Nanobody design against a DUF427 domain-containing protein from Dikarya

Target: MATVKATHTASGILLAEVPVSETSSVEGNYYIPESALKLPLPGKDENAKPRLTPSTTHYHCPWKGQSSYYNLVTENGKTVKDIAWYYADPSKKAIEKGVTKDKVAFDKGQVKVVVE

Starting nanobody (numbered sequentially, not by an antibody scheme): EVQLQASGGGLVQAGGSLRLSCAASGRTFSTYLMAWFRQAPGKEREFVTAIYSNGNVASYTDSVKGRFTISRDNAKNTVYLEMNSLKPEDTAVYYCATNKRLHPDSYLHPISYDYWGQGTQVTVSS

All structures here were computed, and every effect on binding is a prediction drawn from the modelled interface rather than a measurement.

Round 1. With L33I in the binder's CDR1, predicted affinity rose. Neither leucine nor isoleucine held a steady contact with the target, although binder N54 gained a hydrogen bond to the backbone of target K108. Any benefit was probably indirect, perhaps through the seating of nearby loops. This design became the incumbent.

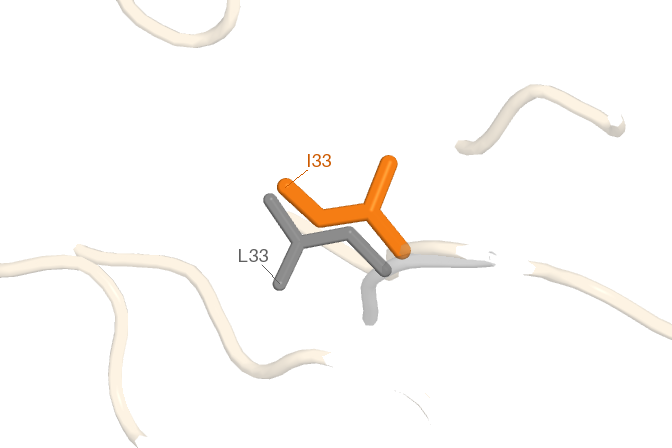
L33I, with the old side chain gray and the new one orange; target residues, blue in the close-ups, are too distant to appear here. Each close-up shows one of several predicted models, with close polar atoms joined by dashes; the discussion ignores those that don't recur across predictions.

Round 2. The CDR3 replacement Y107H was predicted to boost binding and was carried forward. Tyrosine had hydrogen-bonded to the backbone of target E27, whereas histidine only grazed target E27 and N29. The contacts do not explain the gain, though a smaller ring may have fitted this loop more easily.

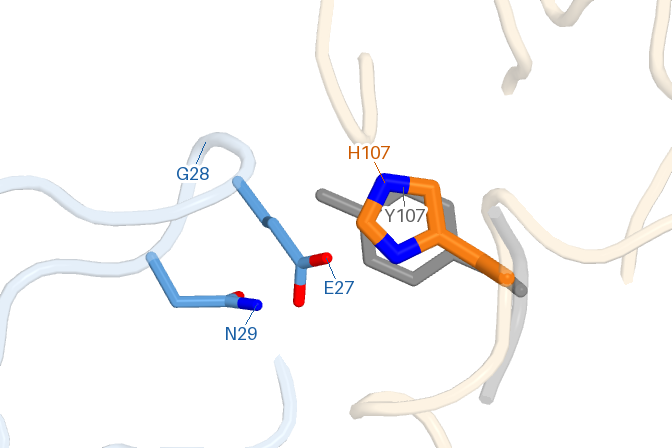
Y107H beside target E27, G28 and N29.

Round 3. D105G, S106D and L108E, made together in CDR3, raised predicted affinity. Glycine gave up the aspartate's hydrogen bonds to target S67, Y69 and Y87. Where serine had simply rested against target Y59, D106 hydrogen-bonded to it, touched C61 and formed a salt bridge with K64, despite lying near the like-charged E27. Binder E108 kept leucine's contact with target E27 and added a hydrogen bond to the G28 backbone. Moving the carboxylate one place along may have helped, but this round could not apportion credit. All three replacements joined the incumbent.

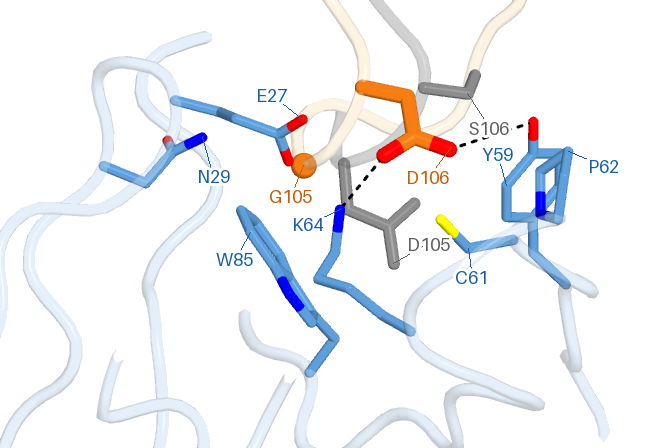
D105G and S106D among target E27, N29, Y59, C61, K64 and W85.

Round 4. Predicted affinity fell sharply with Y32I in CDR1, N56D in CDR2 and E108Y in CDR3, and the incumbent stayed. The variant could not be placed reliably on the target. The original residues had hydrogen-bonded, respectively, to target D107, the K108 and V111 backbone, and the G28 backbone, so any of the replacements could have been responsible.

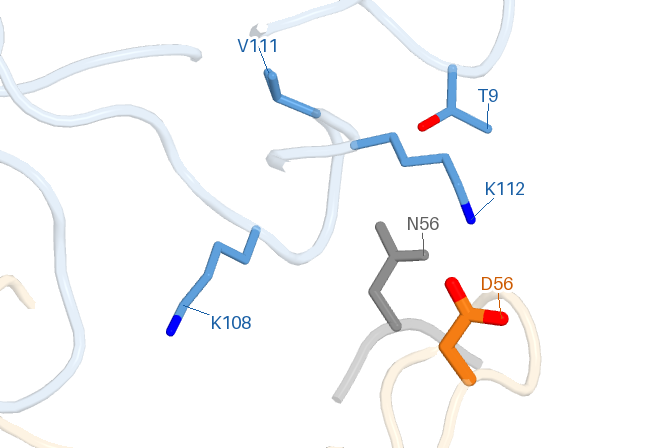
N56D near target T9, K108, V111 and K112.

Round 5. H107E in CDR3 was predicted to diminish binding greatly and was dropped. Histidine had lain against target G28 in the incumbent, but the glutamate variant had no dependable binding mode. Another negative charge, between binder D106 and E108 and near target E27, plausibly brought too much repulsion.

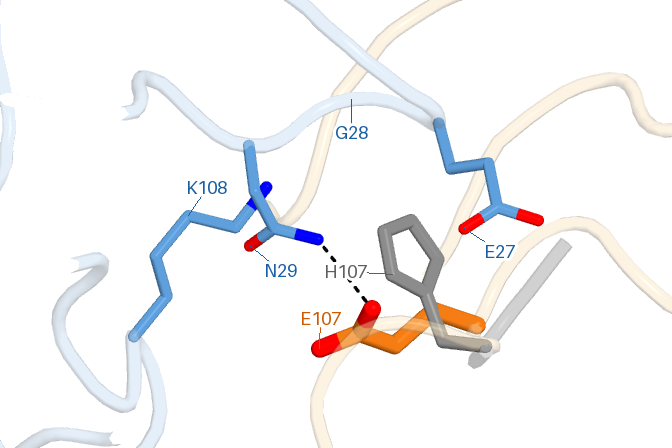
H107E with target E27, G28, N29 and K108.

Round 6. Combining Y32H, Y52I and P104R, one in each CDR, caused a large fall in predicted affinity, and none was kept. The complex became too uncertain to interpret. In the incumbent, Y32 bonded to target D107 and Y52 covered target K108 and G109. Binder P104 sat against target W85 and D107, its backbone hydrogen-bonding to N29. A long, flexible arginine might suit that spot poorly, but its effect was not isolated.

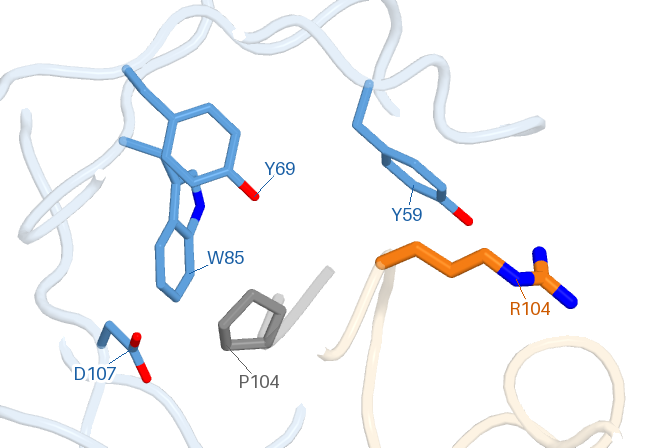
P104R, laid onto the earlier design's pose, with target Y59, Y69, W85 and D107.

Round 7. Y32F in CDR1 lowered predicted affinity, leaving the incumbent in place. Removing the hydroxyl eliminated the hydrogen bond to target D107, and the remaining ring only brushed target G109. Binder N54 also lost some of its hold on that loop. The polar tip of tyrosine therefore seemed to matter.

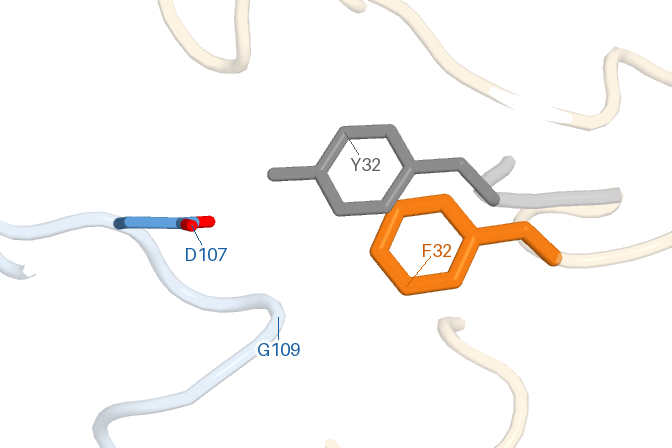
Y32F next to target D107 and G109.

Round 8. For E108D in CDR3, predicted affinity fell steeply, and the replacement was discarded. Glutamate had leaned on target E27 and bonded to the G28 backbone, while aspartate made no lasting contact. Binder P104 also lost its backbone bond to target N29. Since the charge was unchanged, the likely problem was reach, as aspartate is one methylene shorter.

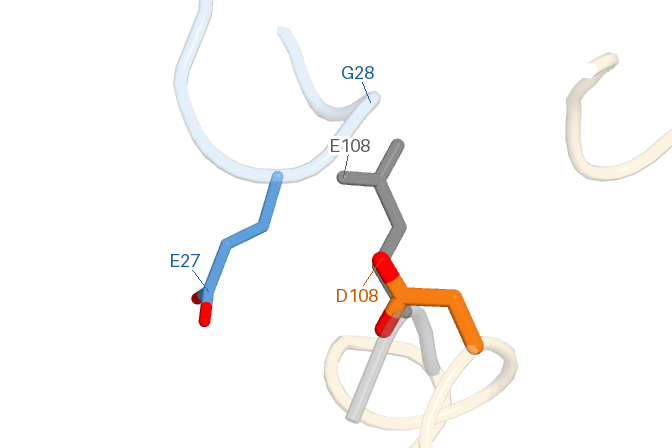
E108D alongside target E27 and G28.

Round 9. Y52F in CDR2, with G105A and H109Q in CDR3, was predicted to diminish binding substantially, so the incumbent stood. Local changes looked mild: phenylalanine still covered target K108 and G109, alanine touched W85, and glutamine kept histidine's hydrogen bond to E27, though not its packing. Elsewhere, binder N56 and H103 lost bonds to target V111 and Y87, respectively. This suggested a shifted interface, with no single replacement clearly to blame.

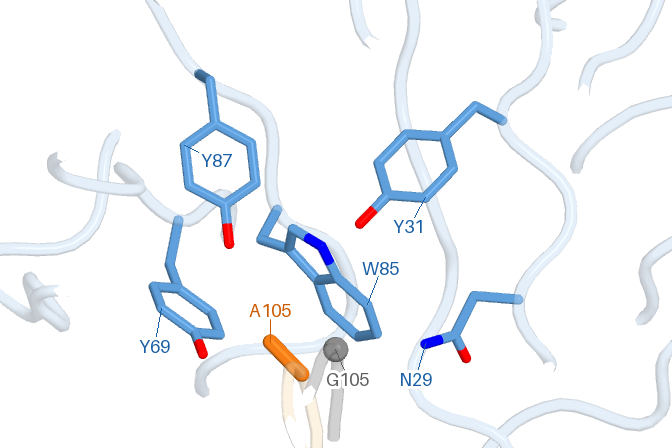
G105A among target N29, Y31, Y69, W85 and Y87.

Round 10. G105D, which restored the original CDR3 residue, reduced predicted affinity markedly and was not retained. Aspartate made richer contacts than glycine, lying against target Y59 and W85 and hydrogen-bonding to S67 and Y87. However, binder H103 lost its contacts with target W85 and Y87. Glycine may have left room for that histidine, and it also avoided a second charge beside binder D106.

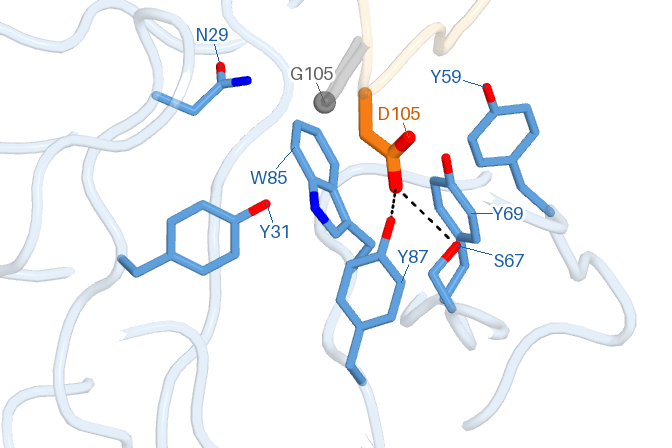
G105D with target Y59, S67, W85 and Y87 among its neighbors.

Round 11. After N56F in CDR2, predicted affinity was far lower, and asparagine was kept. Its amide had hydrogen-bonded to the backbone of target K108 and V111. Phenylalanine, unable to make those bonds, lay against target T9 and K112 instead, and binder H103 lost contact with target Y69. Nonpolar bulk appeared to be a poor substitute for backbone recognition.

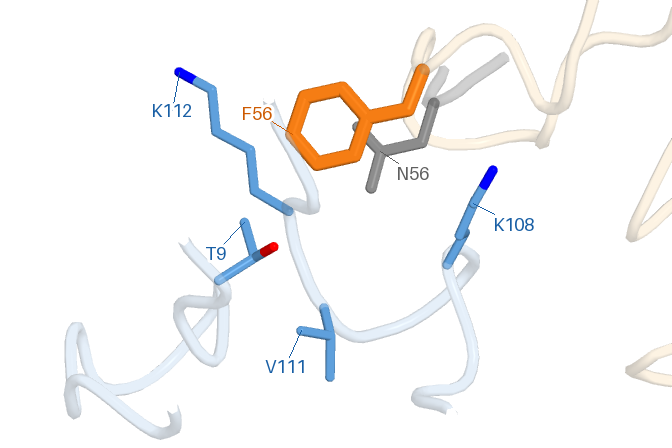
N56F beside target T9, K108, V111 and K112.

Round 12. The CDR2 replacement S59Y was predicted to weaken binding considerably and was set aside. Both serine and tyrosine touched target G28, but with tyrosine, binder N56 lost its bond to target V111 and binder H103 lost target W85 and Y87. The larger ring may have nudged the nanobody out of position.

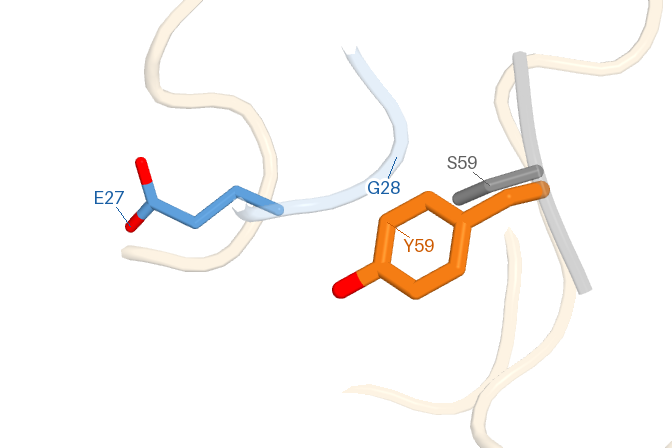
Binder S59Y near target E27 and G28.

Round 13. N54R in CDR2 brought a steep fall in predicted affinity, and the incumbent remained. Asparagine had nestled against target G109 and hydrogen-bonded to the backbone of K108 and G109. With arginine, no trustworthy complex emerged. Its length probably prevented the same close fit, and its charge may have been unwelcome near target K108.

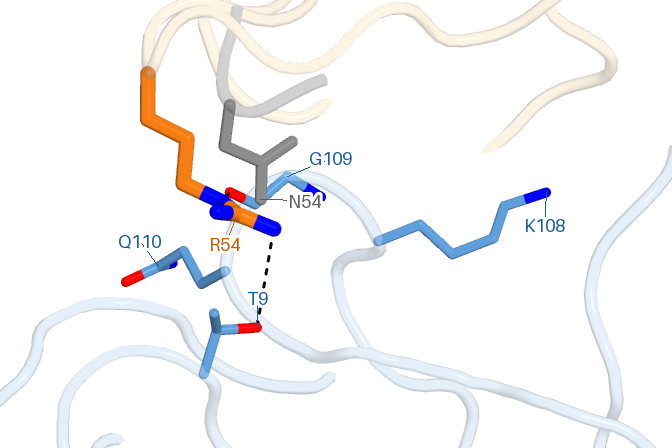
N54R with target T9, K108, G109 and Q110.

Round 14. Together, N56M in CDR2 and D106Q and E108Q in CDR3 were predicted to diminish binding greatly, and all were rejected. Methionine traded backbone hydrogen bonds for contact with target K112 and V113. Binder Q106 still touched target Y59 but lost the hydrogen bond to it and the K64 salt bridge. Binder Q108 bonded to the backbone of target E27 instead of G28. The lost polar contacts offered a plausible explanation, though their shares could not be separated.

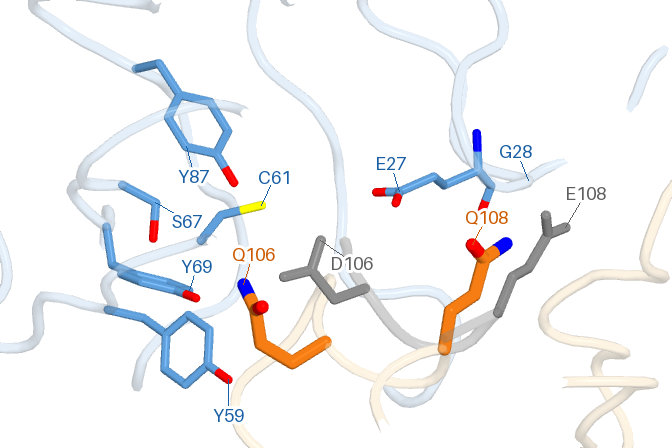
D106Q and E108Q with target E27, G28, Y59 and C61 among the surrounding residues.

Round 15. Predicted affinity dropped heavily with G105K in CDR3, so glycine stayed. Lysine lay against target Y59, where glycine had made only glancing contacts in the area, but binder H103 lost its hydrogen bond to target Y69. Since both charges had now fared badly here, a need for space or backbone flexibility seemed a better explanation than charge alone.

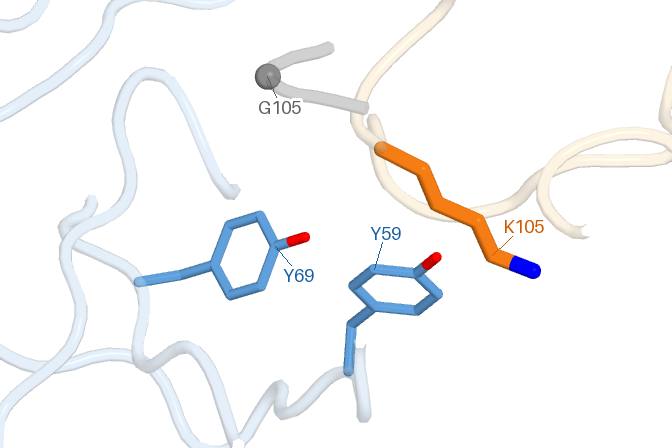
G105K near target Y59 and Y69, with the old binder laid onto the new pose.

Round 16. N54P in CDR2 was predicted to cut binding severely and was not adopted. No reliable placement was found for the variant. Proline could not reproduce asparagine's hydrogen bonds to the backbone of target K108 and G109, and it may also have distorted the binder's loop. As with arginine, losing the short amide was a likely cause.

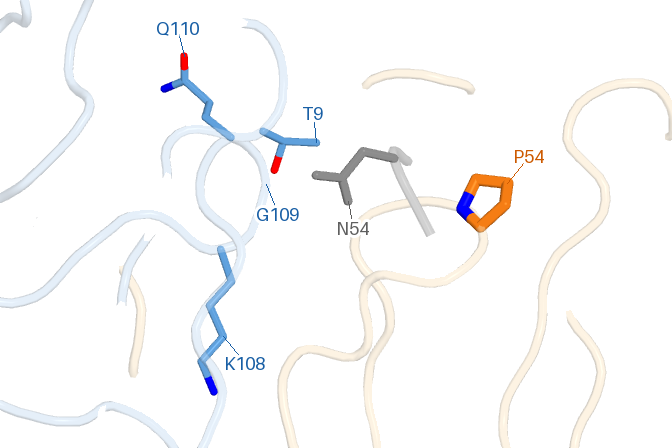
N54P, laid onto the earlier design's pose, with target T9, K108, G109 and Q110.

The best design overall was the incumbent from round 3, carrying L33I, Y107H, D105G, S106D and L108E. Its interface was modelled with confidence, and its predicted binding was far better than that of the starting nanobody.

Final sequence: EVQLQASGGGLVQAGGSLRLSCAASGRTFSTYIMAWFRQAPGKEREFVTAIYSNGNVASYTDSVKGRFTISRDNAKNTVYLEMNSLKPEDTAVYYCATNKRLHPGDHEHPISYDYWGQGTQVTVSS

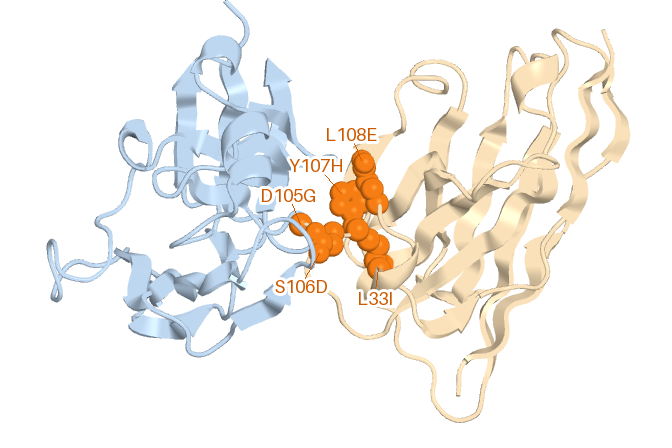
The final complex, with the target pale blue, the binder pale orange and the side chains that differ from the start as orange spheres.

Against the target's D107 to V111 stretch, the predictions favored precise hydrogen bonding: tyrosine at binder position 32 for target D107, and short amides at binder 54 and 56 for the exposed backbone. Binder Y52 packed alongside, though it was never varied alone.

At the target's aromatic patch of Y59, Y69, W85 and Y87, the favored design placed binder H103 and P104, followed by glycine at 105 and an aspartate at 106 that reached target K64. Near target E27 and G28, the predictions favored a small serine at binder 59, histidine at 107 and the reach of glutamate at 108, with binder H109 bonding to target E27. Isoleucine was preferred to leucine at binder 33, away from the contacts.

The predictions argued against removing the hydroxyl at binder 32, replacing the asparagines at 54 or 56, adding bulk at 59 or 105, putting an acid at 107, and shortening the side chain at 108. New contacts at a replaced residue were often accompanied by losses elsewhere, so the favored side chains were those that suited the interface as a whole.